# A nanobody against a Flavobacterium carboxypeptidase-like regulatory domain

How does a protein grip a surface that offers an exposed aromatic ring and a few small hydrophobic groups beside strands rich in asparagine, serine and threonine? The nonpolar part needs close cover, while any polar group buried along the way needs a hydrogen-bond partner. That was the problem posed by this site on a carboxypeptidase-like regulatory domain-containing protein from Flavobacterium sp.

The target sequence: MRFNQFILGLLFTIIGTSVVNAQTIKGIVTDENGQGLAFSNVVDKATSNGVTTDAKGNFEIKVGGFPATLIAKYVGYQNKTIEVTNATEAIVFKLDTNNSLDEVVVTGNRSKVRMY

The starting nanobody: EVQLVESGGGLVQPGGSLRLSCAASGRTFSLDMYGWFRQAPGQEREFVALIYWSDGSTDYSDSAKGRFTISRDNAKNTVYLQMNSLKPEDTGVYFCAAPYHYEGRPVYWGQGTQVTVSS

A model of the two together, with the target as the first chain:
Amino acid sequence: MRFNQFILGLLFTIIGTSVVNAQTIKGIVTDENGQGLAFSNVVDKATSNGVTTDAKGNFEIKVGGFPATLIAKYVGYQNKTIEVTNATEAIVFKLDTNNSLDEVVVTGNRSKVRMY
Amino acid sequence: EVQLVESGGGLVQPGGSLRLSCAASGRTFSLDMYGWFRQAPGQEREFVALIYWSDGSTDYSDSAKGRFTISRDNAKNTVYLQMNSLKPEDTGVYFCAAPYHYEGRPVYWGQGTQVTVSS
């Protein structure tokens, strides 16, 4: 019932207010020192859609609505999960090194990229 | 499944050159970009260069600009890193990486190839 009964009901009298805006979340994935981590994986848990961070660790990911649960993954680091409640705030994933919780499911190279 | 295999590493004197190769096999149509990374002992893994497969556009770290060139051979599903004017600080294990194009977008990593630059 969120339609205004007005005609300008804004142009539609259907459901048309179902907001289909892809909500874009921007952010960066960094190490403990704030250095950007290129080729990190940022995944929307609800949809399994993901993006890869650029050379400076930046990412943009579209989600279907809020709250959205994002998981950042980088080889040799612990996965980190953040619940995002709105799109106006840039997200910072600061990852901590870990040798046991960060297993990335890829054939043949999980152990090759462990950190020192 | 995708596999990445690096080759071309070795021992070289300062000022020398090496060409690294990264051969991709498996479901390679699912890869749309490749990167080279390096890691020295006791250091974090460092971005070196990337290339987008479709248009060949590239990006480089500050330390690689002007000395290193990433390139591709579509017919061989192979990415190269030409390294010129090598310095001792370029020493490390060089890894090829490629994010998967589909669900979850895991990043595939090669096993690495050692590059040692010493006088």

Every structure and verdict here came from computation, and none was checked by experiment. Numbering runs sequentially along each chain, rather than by an antibody scheme.

In the starting model, the nanobody surrounded target Phe39 with Met33, Phe37, Leu50, Ala97, Pro99 and Val107. Its framework rested on target Ala38, Ala55, Val75 and Tyr77, while CDR3 made hydrogen bonds to target Asn41 and Ser48. Each variant was compared with the working design, the best one found up to that point.

## Around Phe39 and the neighboring strands

L50N+R105N came out behind in the prediction. In CDR2, Leu50 had covered target Phe39 and Ala55; in CDR3, Arg105 had lain against target Gly50 and bonded to Asn41 through its backbone. The variant had no reliable docking arrangement. A polar amide is plausibly a poor substitute for leucine beside an aromatic ring, though either mutation could have been responsible.

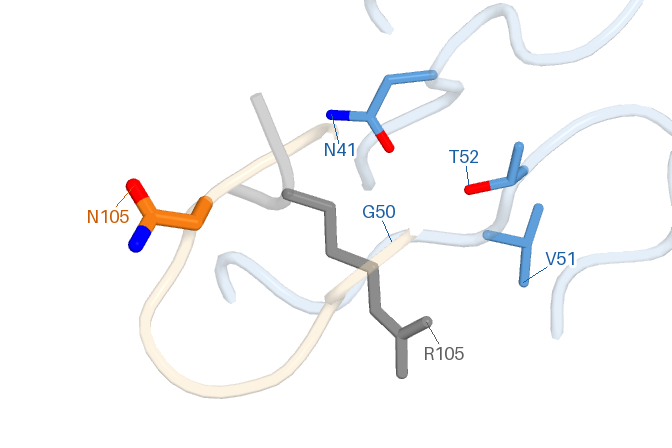
R105N near target Asn41, Gly50, Val51 and Thr52, with the old side chain in gray, the new one in orange and target residues in blue. Dashes in these pictures mark polar contacts in a single prediction; the description keeps to bonds found in a majority of the models.

With G35Y+G104H, predicted affinity was much lower. Gly35 of CDR1 had just grazed target Phe39, and the backbone of CDR3 Gly104 had bonded to target Asn41 and Ser48. The model could no longer place the binder with confidence, perhaps because rings had arrived where there had been no side chains at all.

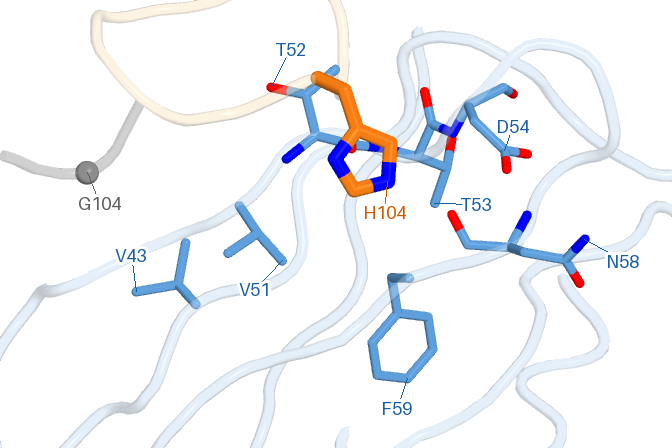
G104H laid onto the earlier design's pose, with target residues including Val43, Val51 and Thr52.

E103D+P106S, both in CDR3, was predicted to be advantageous and became the working design. Glu103 had only brushed target Ser48, whereas Asp103, in a shifted pose, formed a backbone-to-backbone hydrogen bond with target Gly50. Ser106 touched target Asn41 as lightly as the proline had. Since the new bond used the main chain, I would infer a better-placed loop, though the two mutations were not separated.

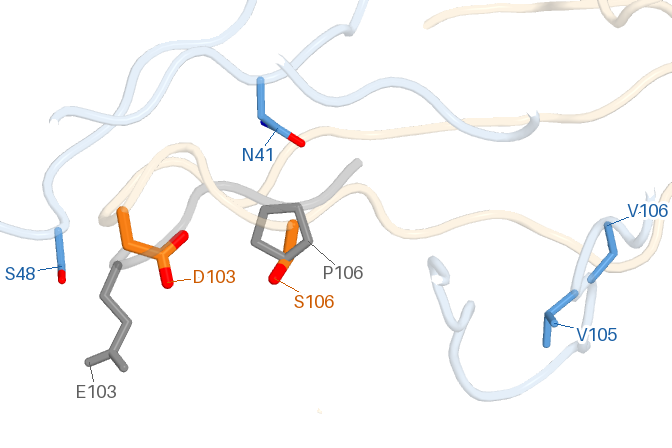
P106S and E103D with target Asn41, Ser48, Val105 and Val106.

## The periphery and the floor beneath Phe39

D59V+Y108F was computed to be unfavorable. Valine at CDR2 position 59 leaned on target Ala55 just as aspartate had, and neither ring at CDR3 position 108 held a steady contact. The pose moved, but these contacts did not explain the loss.

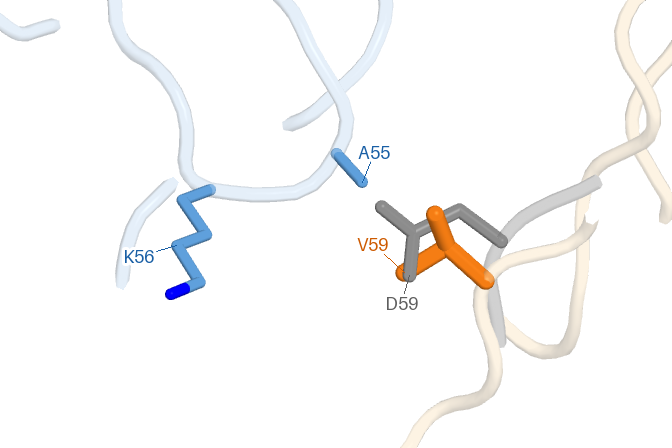
D59V beside target Ala55 and Lys56.

G35Y+A98S fell far behind in the prediction. The binder's Gly35 and Ala98 had both been at the fringe of contact with target Phe39, and after the change no dependable pose emerged. Tyrosine at 35 had now accompanied this result twice, suggesting that the space above the glycine was needed for the target's ring.

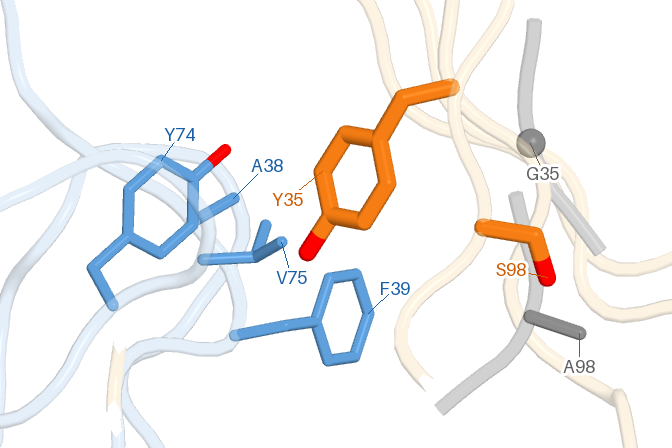
G35Y and A98S with target Ala38, Phe39, Tyr74 and Val75.

## CDR3 along the target's strands

H101K came out ahead in the prediction and was carried forward. Neither histidine nor lysine at this CDR3 position touched the target consistently, so the contacts offered no reason for the gain.

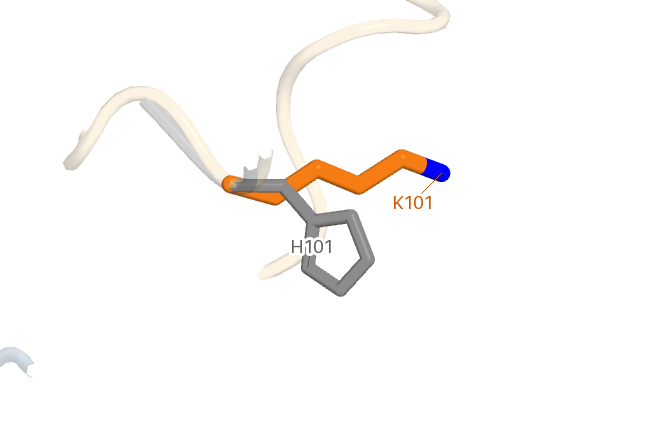
H101K, with no target residue close enough to be drawn.

G104A was predicted to be severely damaging. Alanine kept the backbone bond to target Asn41 and even added packing against Gly50 and Val51. But the pose shifted, and the binder lost the bonds from Asp103 to target Gly50 and from Arg105 to the backbone of target Ser48. Moving binder Lys65 away from the like-charged target Lys56 evidently did not compensate. A single methyl group seems to have been enough to dislodge the loop, through crowding or by restricting its backbone angles.

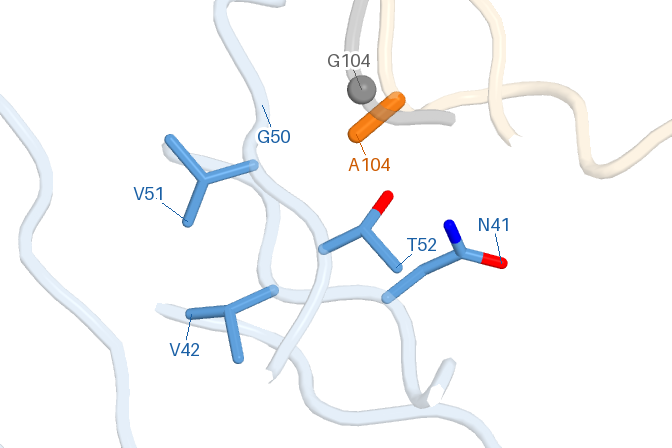
G104A with target Asn41, Val42, Gly50, Val51 and Thr52.

For G104A+S106P, which restored the original proline, predicted affinity was lower, though less drastically than with alanine alone. Ala104 traded the bond to target Asn41 for packing on Val43, and Pro106 remained at the margin of Asn41. In the altered pose, binder Met33 reached target Thr52, but Arg105 left target Val43, and the same bonds to Gly50 and Ser48 disappeared. Proline apparently softened the cost without restoring those bonds.

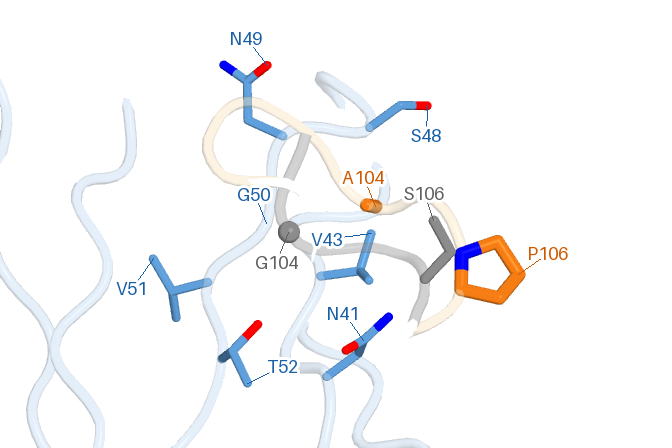
G104A and S106P with target residues including Asn41, Val43, Ser48 and Gly50.

S106D was predicted to be harmful. Like serine, aspartate made only glancing contact with target Asn41. The contacts left the loss unexplained, although a carboxylate is costly to shield from water unless it gains a partner.

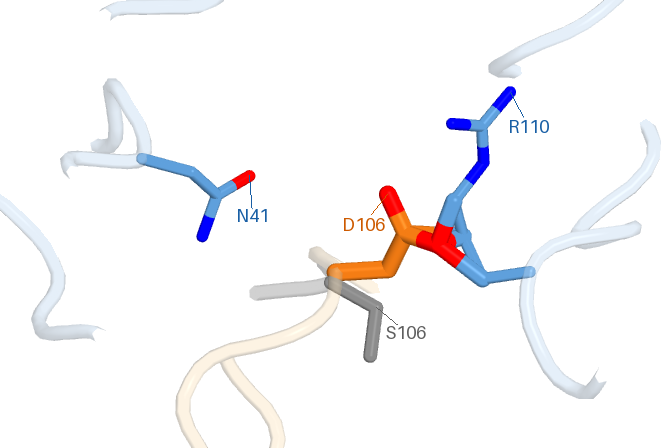
S106D near target Asn41 and Arg110, with the old binder laid onto the new pose.

## The rim around Phe39

P99Y+G104Y was computed to be strongly unfavorable. In CDR3, Pro99 had fitted against target Phe39 and Thr52, while Gly104 had bonded to Asn41. With tyrosines at both positions, the complex had no trustworthy pose. Given what alanine had done at 104, a ring there may have been enough, so this said little about position 99.

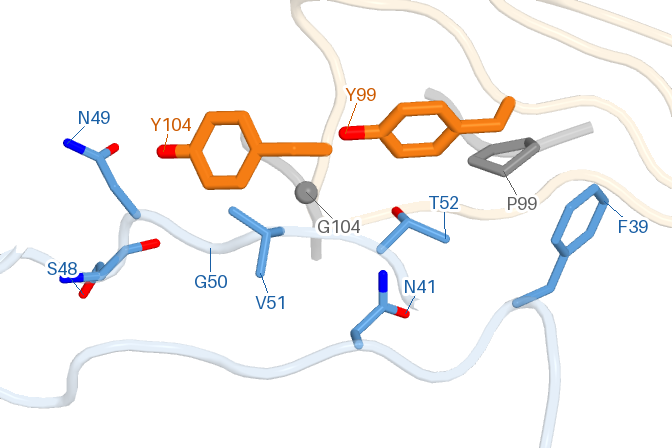
G104Y and P99Y laid onto the earlier design's pose, with target residues including Phe39, Asn41 and Thr52.

Predicted affinity also dropped steeply with M33W+D59T. Met33 of CDR1 had rested on target Phe39, and Asp59 on Ala55; the variant could not be docked convincingly. A rigid indole may not fit where flexible methionine did, but the threonine could have contributed too.

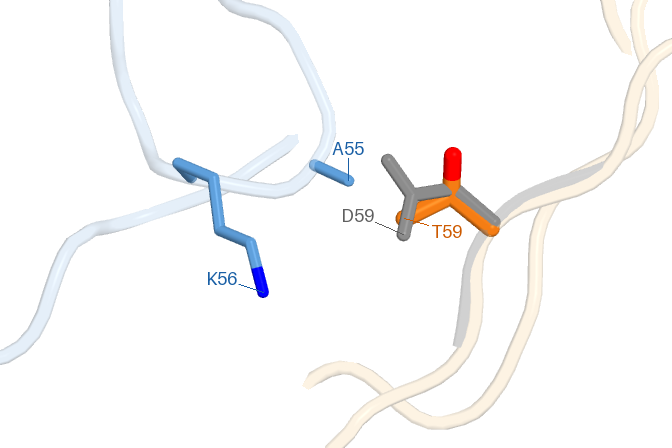
D59T laid onto the earlier design's pose, beside target Ala55 and Lys56.

D59Y+V107I came out a long way behind in the prediction. Tyr59 still met target Ala55, and in CDR3, Ile107 pressed on target Phe39, which valine had only skimmed in the working design. Yet the binder shifted, and framework Arg45 lost its backbone hydrogen bond to target Tyr74. Added bulk may have improved one local contact at the expense of the overall seating.

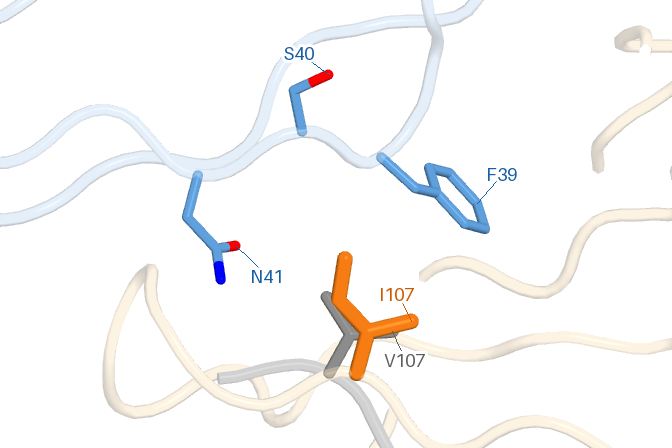
V107I with target Phe39, Ser40 and Asn41.

F29S+P99A was computed to be favorable and became the working design. Position 29 in CDR1 had no steady target contact before or after, and Ala99 retained proline's packing on target Phe39 and Thr52. The differences appeared nearby as the pose adjusted: binder Met33 packed on Thr52, and the backbones of Tyr100 and Lys101 both bonded to it, while Gly104 gave up its bond to target Asn41. Removing the proline ring plausibly let CDR3 settle along the strand, although a contribution from Ser29 could not be excluded.

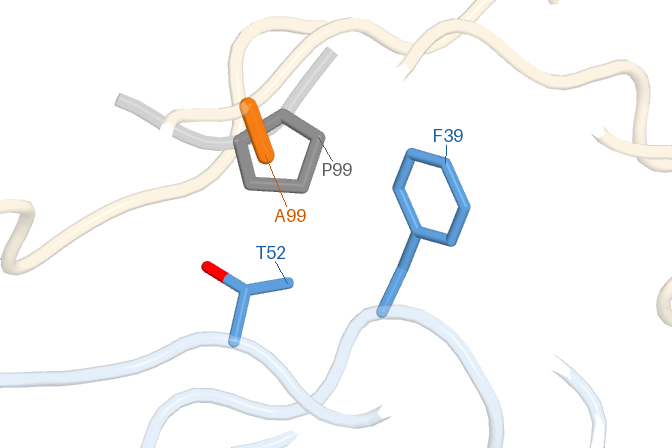
P99A with target Phe39 and Thr52, the old binder laid onto the new pose.

## CDR2, CDR3 and the base of CDR1

D55S was predicted to be harmless but no improvement, and it was not kept. This CDR2 position had no lasting target contact with either side chain, consistent with its charge mattering little.

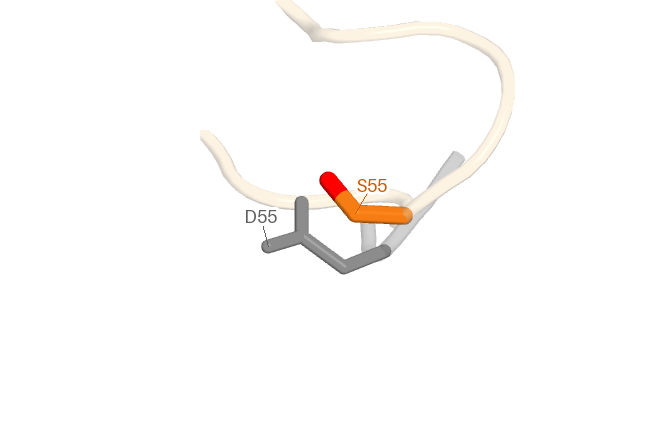
D55S, with no target residue near enough to be shown.

With K101V+D103N, predicted affinity was lower. Both positions kept their main-chain bonds, 101 to target Thr52 and 103 to target Gly50. However, the lysine side chain had by now also been bonding to the backbone of Thr52, which valine cannot do. Binder Val107 lost its backbone bond to target Asn41 as well. The missing amine offered a reasonable explanation, but neutralizing Asp103 might also have mattered.

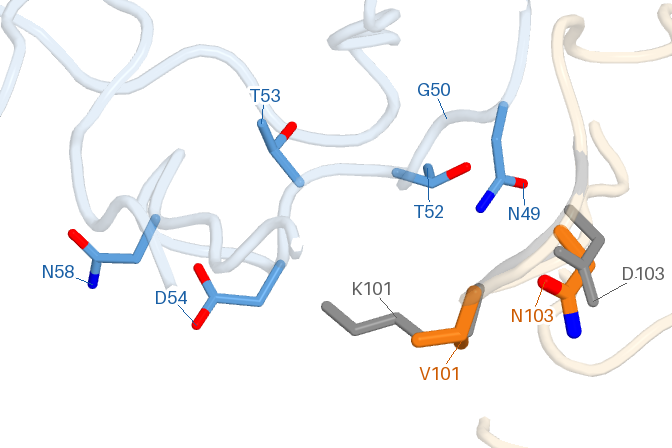
K101V and D103N with target residues including Gly50, Thr52 and Asp54.

G35K+Y108F was predicted to be highly damaging. Gly35 had sat just within reach of target Phe39, Tyr108 had made no steady contact, and the variant yielded no credible pose. Phe108 had been compatible with a pose in an earlier variant, so suspicion fell on the long, charged lysine next to the target's ring.

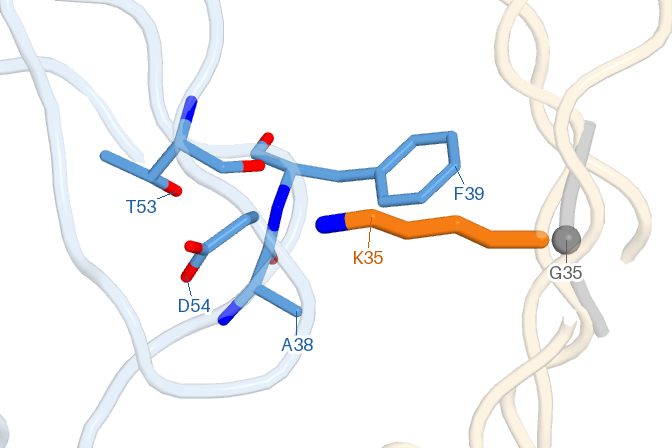
G35K laid onto the earlier design's pose, with target Ala38, Phe39, Thr53 and Asp54.

## What this target wants

The best design overall carried F29S+P99A+H101K+E103D+P106S. It came out far ahead of the starting nanobody in the prediction, with a confidently modelled interface.

Its sequence: EVQLVESGGGLVQPGGSLRLSCAASGRTSSLDMYGWFRQAPGQEREFVALIYWSDGSTDYSDSAKGRFTISRDNAKNTVYLQMNSLKPEDTGVYFCAAAYKYDGRSVYWGQGTQVTVSS

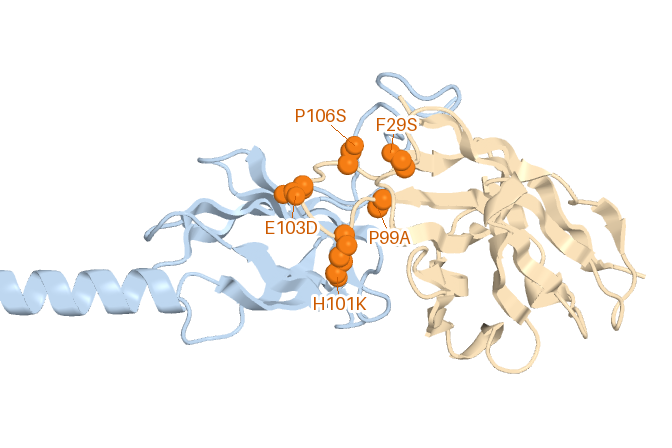
The whole final complex, with the target in pale blue, the binder in pale orange and side chains that differ from the start as orange spheres.

The predictions favored a nonpolar cradle for target Phe39, built from the binder's Met33, Phe37, Leu50, Ala97, Ala99 and Val107, with glycine at 35 apparently leaving room for the ring. The framework extended that surface: Phe47 covered target Ala38 and Ala55, Arg45 and Trp109 met target Val75, and Glu44 lay against target Tyr77.

Along the polar strands, they favored a CDR3 that bonded largely through its main chain: Tyr100 and Lys101 to target Thr52, Asp103 and Gly104 to Gly50, and Ser106 and Val107 to Asn41. The long side chains of Lys101 and Arg105 reached the target backbone at Thr52 and Ser48. Glycine was preferred at 104, and serine over aspartate at 106.

The predictions argued against any side chain tried at 104, large ones at 35, and, more tentatively, extra bulk or polarity elsewhere around Phe39. Every variant that replaced binder Asp59 also lost ground, though always alongside another mutation. Above all, added packing was not computed to pay when it cost the hydrogen bonds that held the binder in register.